# Fitting a minibinder to a DJ-1/PfpI domain-containing protein

The binder covers a surface made of a largely hydrophobic β-strand, the loops at either end and nearby helices bearing charged side chains. This surface belongs to a DJ-1/PfpI domain-containing protein from Euteleostomi, possibly shown here only in part.

Target sequence: MAGKRALVILAKGAEEMETVIPVDVMRRAGIAVTVAGLAGKEPVQCSRDVMICPDSSLEDARKQVWF

Starting binder, 79 residues: SEETKTFEVNGRTYRLTYRVEDGRTLTMRIDSEDGTVVATISLRRVDGEVKILIIVVEDDENLEEAMEIAIEMVEEFLQ

Folding the sequences together gives this model.
Amino acid sequence: MAGKRALVILAKGAEEMETVIPVDVMRRAGIAVTVAGLAGKEPVQCSRDVMICPDSSLEDARKQVWF
Amino acid sequence: SEETKTFEVNGRTYRLTYRVEDGRTLTMRIDSEDGTVVATISLRRVDGEVKILIIVVEDDENLEEAMEIAIEMVEEFLQ
């Protein structure tokens, strides 16, 4: 799994389980996962009202060469 | 059904294969010309809301370029 990277883009109304479970599974497999907020770096309200904090904004993730 | 396009980024040619299911789910694969998988993309959108968007970039020696290509393809589809 070395060298794989994943970008999970989190937006208001996202499905909590369908977001978090892949992040968990991929990180357990050694994949470098960045959770990026579509609208910024603030906590995101998902479809069941769970607030999830992204690792960065999508804007910032795009600017960083090293994902 | 699957559709395939080619595109060029930084002088390199890539192949995009994608399938749209029920107008809500998009799966995409980006390959280099030699058939090496560069990235896979999963998107589900319901009533204009993005429910899932996951991009996995497969390892090759140029991860920055692979991720940039994947993000550009997603941005085109979200237009």

The binder's fifth strand pairs with the target's strand through backbone hydrogen bonds to Arg5, Leu7 and Ile9. The binder's fourth strand reaches target Glu18, and its helix meets target Arg62 and Phe67.

All structures and outcomes here are computed predictions, and none has been confirmed by experiment. Each variant is compared with the parent sequence, meaning the best design so far, and only an improved variant passes its edits on.

## 1. I54V and I55V

With I54V and I55V in the fifth strand, the variant is predicted to bind far worse. Binder Ile54 originally rests against target Val8 and Pro22, and binder Ile55 against target Leu7. The variant cannot be placed reliably. Valine is one carbon shorter, so lost hydrophobic packing is plausible, though neither edit can be singled out.

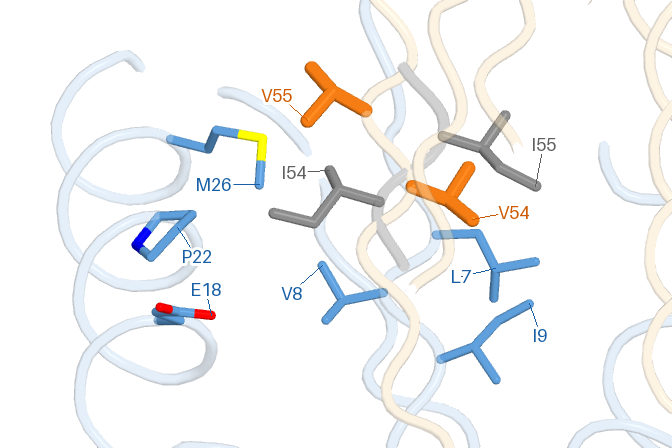
I54V and I55V near target Leu7, Val8 and Pro22, with old side chains gray, new ones orange and target residues blue. In every panel, a dashed line is a polar contact in that particular model; the text follows the consensus of the predictions, so the two can differ.

## 2. D59F

D59F makes predicted binding much weaker. Binder Asp59, in the loop after the fifth strand, touches target Gly3. With phenylalanine, no dependable complex emerges, perhaps because a bulky ring fits poorly there.

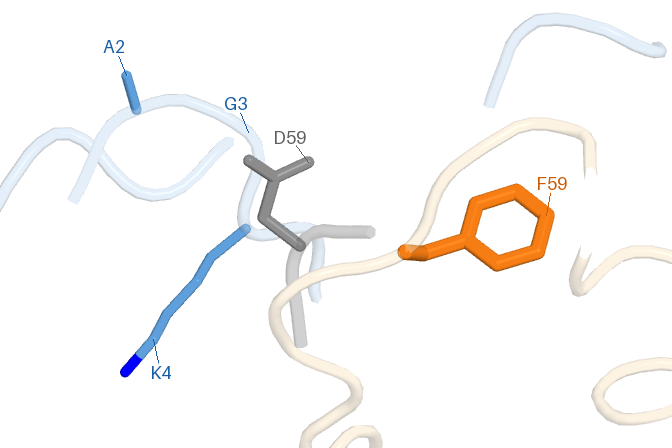
D59F laid onto the earlier design's pose, near target Ala2, Gly3 and Lys4.

## 3. D59P

The D59P variant is predicted to bind worse. Proline still touches target Gly3, and binder Ile54 gains target Met26. However, binder Lys51 loses its backbone hydrogen bond to target Glu15, and binder Met67 leaves target Phe67. Proline's constrained backbone may shift how the binder sits.

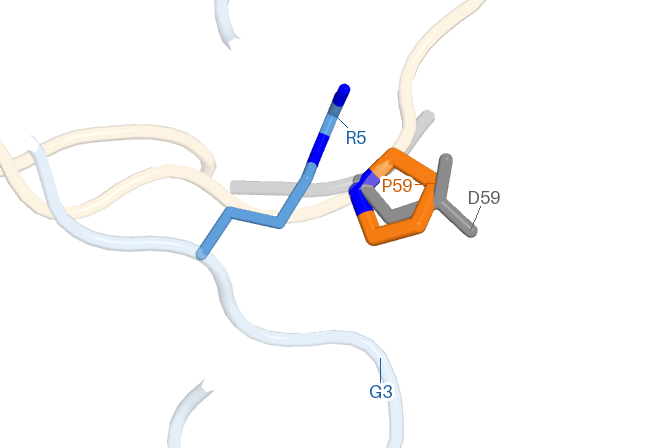
D59P near target Gly3 and Arg5, with the old binder laid onto the new pose.

## 4. E64W

E64W, in the binder's helix, is predicted to weaken binding greatly. The original glutamate only grazes target Trp66, and the variant's placement is uncertain. Tryptophan may be too bulky, but so faint a contact explains little.

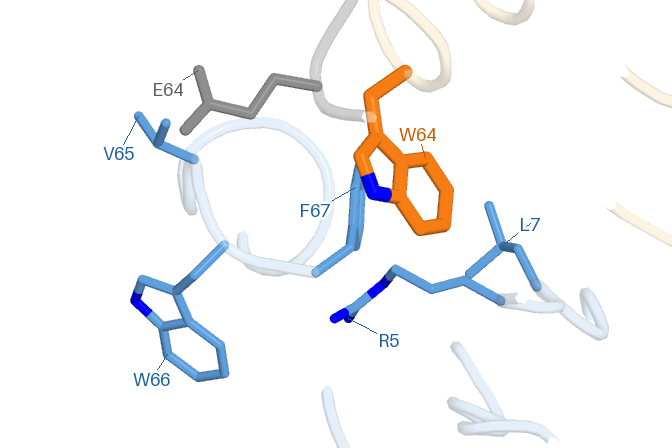
E64W laid onto the earlier design's pose, near target Val65, Trp66 and Phe67.

## 5. V56W

With V56W, the binder is predicted to bind far more weakly. This fifth-strand valine lightly brushes target Arg5, Ala6 and Met26. Tryptophan yields no convincing arrangement, suggesting that light contact need not mean room for a large ring.

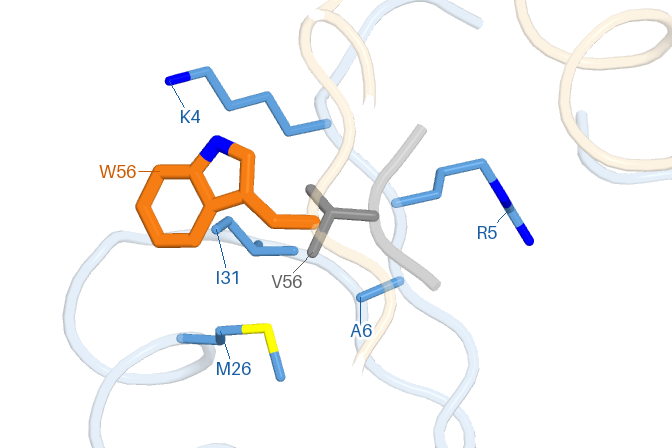
V56W near target Arg5, Ala6 and Met26.

## 6. E49Q

The E49Q variant is predicted to bind far more tightly and becomes the parent sequence. Binder Glu49, early in the fifth strand, hardly reaches target Lys12 and Gly13, whereas glutamine settles against Gly13. A neutral amide may be easier to hold against a loop that also carries target Glu15.

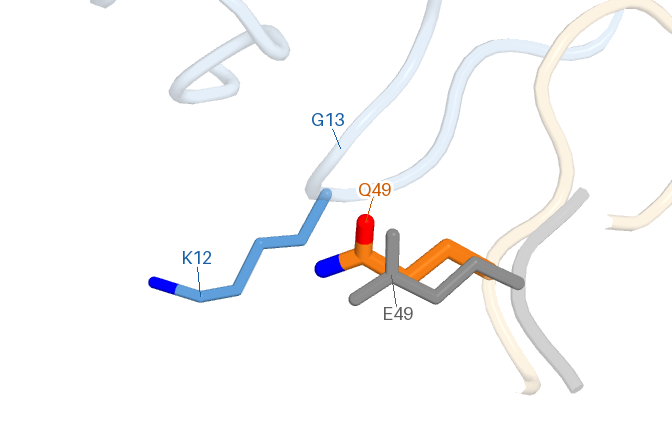
E49Q beside target Lys12 and Gly13.

## 7. D59L and E68K

Together, D59L and E68K give much worse predicted binding. Binder Leu59 keeps contact with target Gly3 and adds Arg5. In the helix, binder Glu68 forms a salt bridge with target Arg62, whereas lysine finds no lasting partner. Charge reversal is a plausible cause, but the edits are not tested separately.

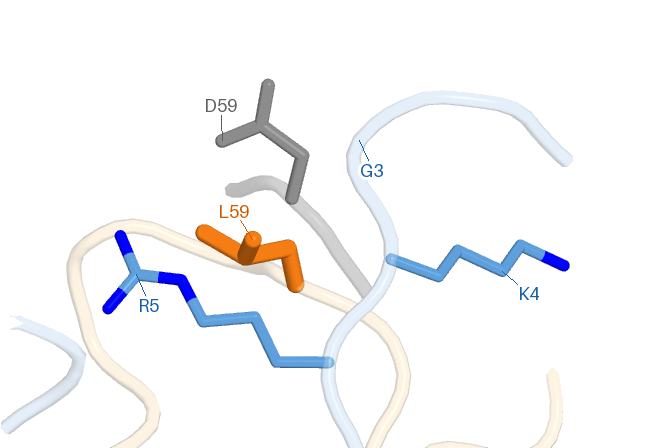
D59L near target Gly3, Lys4 and Arg5.

## 8. K51R

With K51R, the variant is predicted to bind far worse. Binder Lys51, in the fifth strand, hydrogen-bonds to the backbone of target Gly13 and pairs its own backbone with target Glu15. Arginine still leans on Glu15 but loses both bonds, while binder Asp59 trades target Gly3 for a salt bridge with Arg5. Positive charge alone appears insufficient.

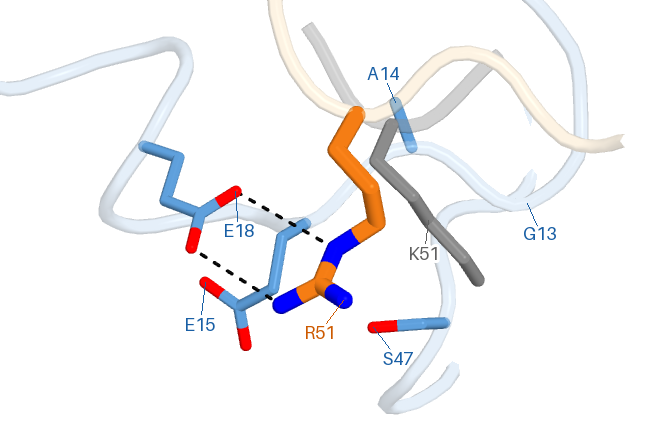
K51R near target Gly13, Glu15 and Glu18.

## 9. E58D and D59E

E58D with D59E leaves predicted binding about the same, so the parent sequence stays. Binder Asp58 touches target Lys4 but lacks glutamate's salt bridge to it, while binder Glu59 adds a backbone hydrogen bond with target Gly3. The loss and gain may cancel.

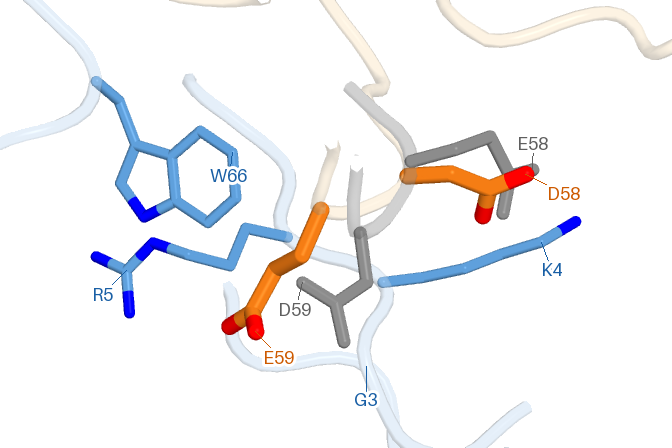
E58D and D59E near target Gly3, Lys4 and Arg5.

## 10. R44W

R44W brings a large drop in predicted binding. Binder Arg44 reaches from the fourth strand to form a salt bridge with Glu18 on a target helix. Tryptophan cannot supply that charge, which may be why no reliable complex is found.

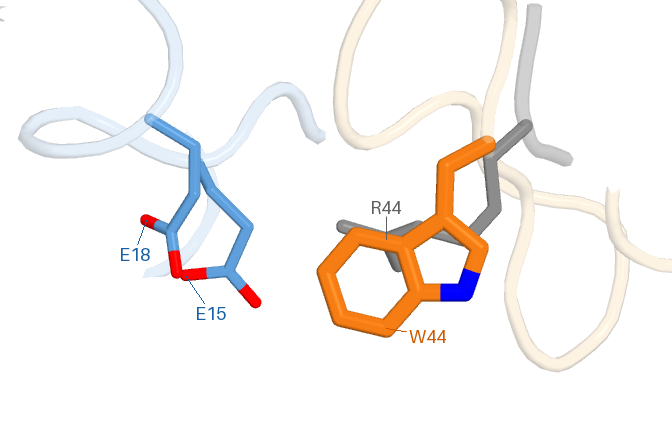
R44W near target Glu15 and Glu18.

## 11. K51E

The K51E variant is predicted to bind much more weakly. Lysine's hold on target Gly13 and Glu15 gives way to an uncertain placement. Repulsion from the target's acidic Glu15 could contribute, although the arginine variant suggests that fit matters too.

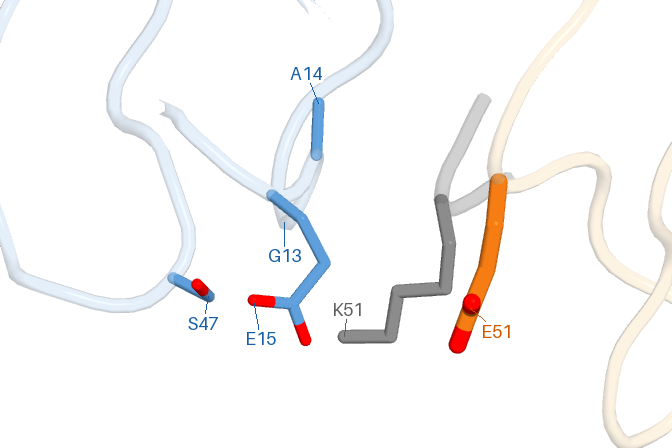
K51E near target Gly13, Ala14 and Glu15.

## 12. E58I

With E58I, the binder is predicted to bind worse. Isoleucine preserves packing against target Lys4 but loses the salt bridge. Aspartate also loses that bridge in variant 9, where the accompanying edit may compensate.

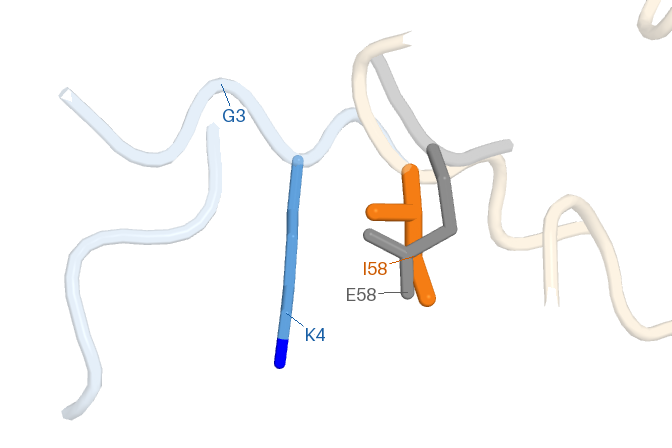
E58I beside target Gly3 and Lys4.

## 13. R44M

R44M makes predicted binding far weaker. Methionine is long and flexible but cannot form arginine's salt bridge with target Glu18, and the variant has no clear seat. Alongside R44W, this points to a need for charge.

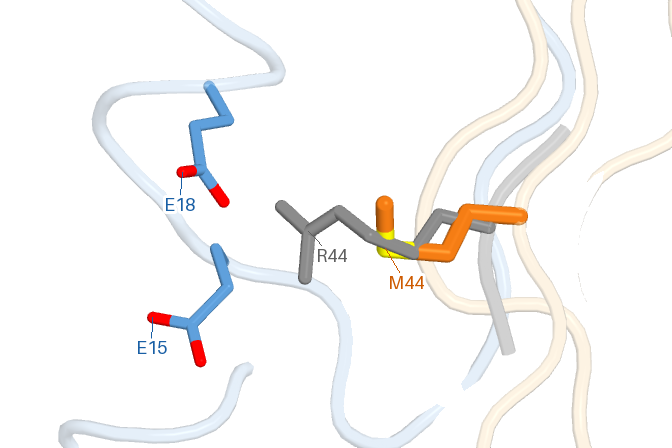
R44M near target Glu15 and Glu18.

## 14. L53M and I55V

The variant combining L53M and I55V is predicted to bind far worse. Both positions keep their backbone hydrogen bonds, and Met53 still lies against target Ile9, but Val55 loses the packing with target Leu7. Binder Lys51 also releases target Gly13 and Glu15. New contacts, from binder Ile52 to target Val8 and Thr19 and from binder Asp59 to target Arg5, apparently cannot compensate.

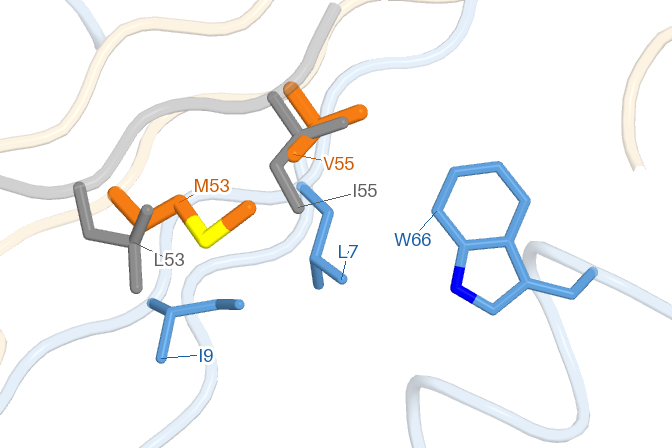
L53M and I55V near target Leu7, Ile9 and Trp66.

## 15. K51Y

K51Y is predicted to weaken binding sharply. Whereas lysine engages target Gly13 and Glu15, tyrosine produces no trustworthy complex. Basic, acidic and aromatic replacements all fare poorly, suggesting that this loop suits lysine's particular shape and amino group.

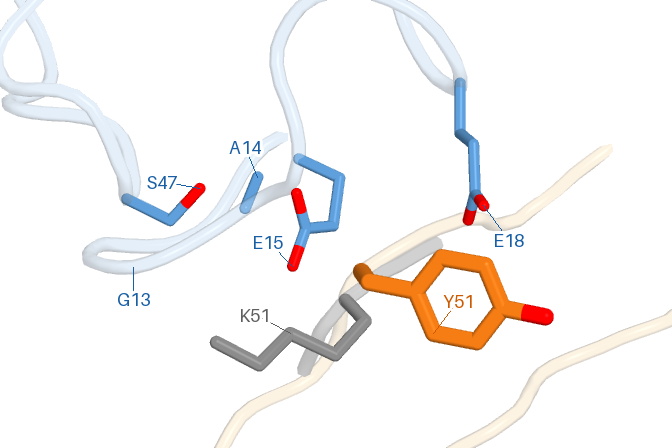
K51Y near target Gly13, Glu15 and Glu18.

## 16. V46K

With V46K, the variant is predicted to bind better, and the edit joins E49Q in the parent sequence. Neither residue at this fourth-strand position makes lasting target contact. Elsewhere, binder Ile55 gains target Trp66 and binder Asp59 forms a salt bridge with target Arg5, while binder Ile71 and Glu75 lose target Arg62. The benefit seems indirect, and the contacts do not explain it.

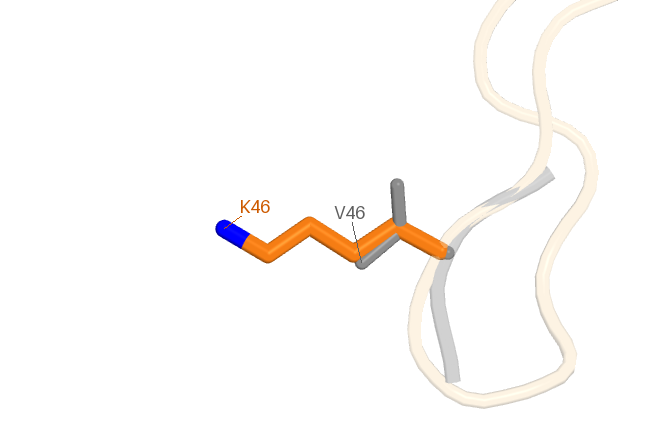
V46K, with no target residue close enough to be drawn.

## 17. R44M and I54R

Combining R44M and I54R gives far weaker predicted binding. In the parent sequence these positions meet target Glu18, Val8 and Pro22, but the variant cannot be positioned with confidence. R44M is already damaging alone, so any added cost of placing arginine against a hydrophobic patch is unknown.

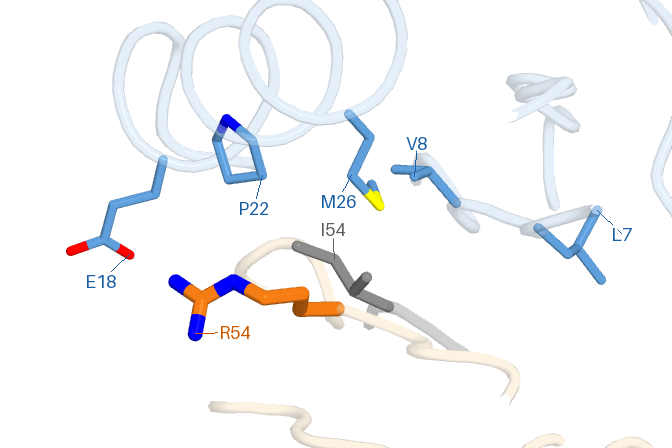
I54R near target Val8, Pro22 and Met26.

## 18. E64R and I71Y

With E64R and I71Y in the helix, the variant is predicted to bind more tightly, and both edits are kept. Binder Arg64 retains glutamate's contact with target Phe67 and adds a backbone hydrogen bond with target Trp66. Where binder Ile71 has no stable partner, tyrosine reaches target Ile9, Arg62 and Trp66. Its broad ring plausibly fills space between them, though the gain belongs to the pair of edits.

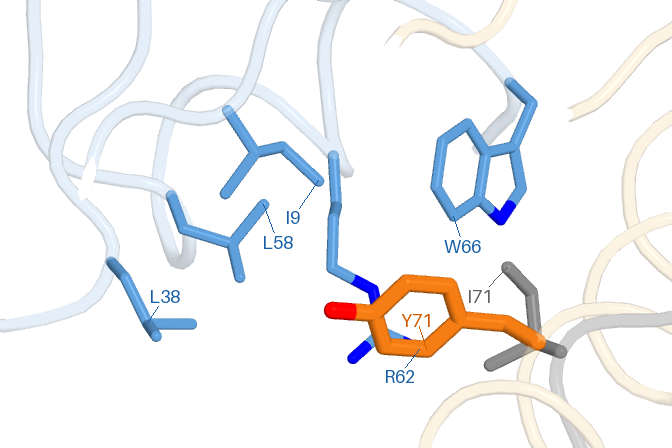
I71Y near target Ile9, Arg62 and Trp66.

## What this target wants from a binder

The best design carries V46K, E49Q, E64R and I71Y. Its interface is modelled with confidence, and it is predicted to bind far better than the starting binder.

Final sequence: SEETKTFEVNGRTYRLTYRVEDGRTLTMRIDSEDGTVVATISLRRKDGQVKILIIVVEDDENLREAMEIAYEMVEEFLQ

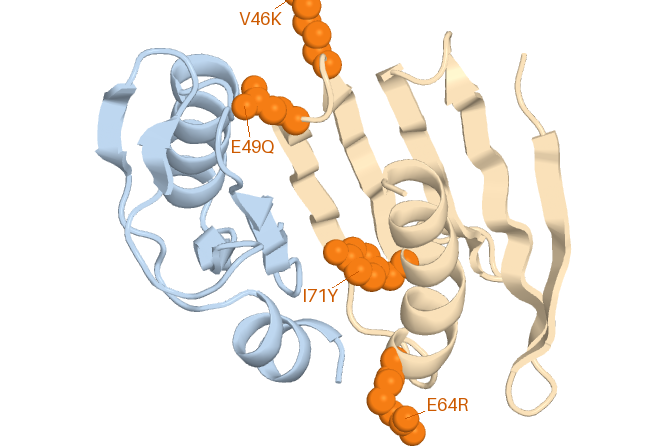
The whole final complex, with the target pale blue, the binder pale orange and side chains that differ from the start as orange spheres.

The predictions favor a binder strand paired with the target's backbone, with Leu53, Ile54 and Ile55 supplying full-sized aliphatic side chains. Near one end, they favor binder Arg44 opposite target Glu18, binder Lys51 against the target's Gly13–Glu15 loop and neutral glutamine at position 49. At the other end, acidic residues at binder positions 58 and 59 suit target Lys4 and Arg5.

In the binder's helix, Arg64 and Tyr71 are favored together around target Trp66, with Glu75 facing target Arg62. Binder Lys46 helps without steady contact.

The predictions argue against replacing binder Lys51, removing the charge at 44 or 58, or introducing tryptophan at 56 or 64. They also disfavor phenylalanine or proline at 59, D59L combined with E68K, and both paired edits that shorten Ile55.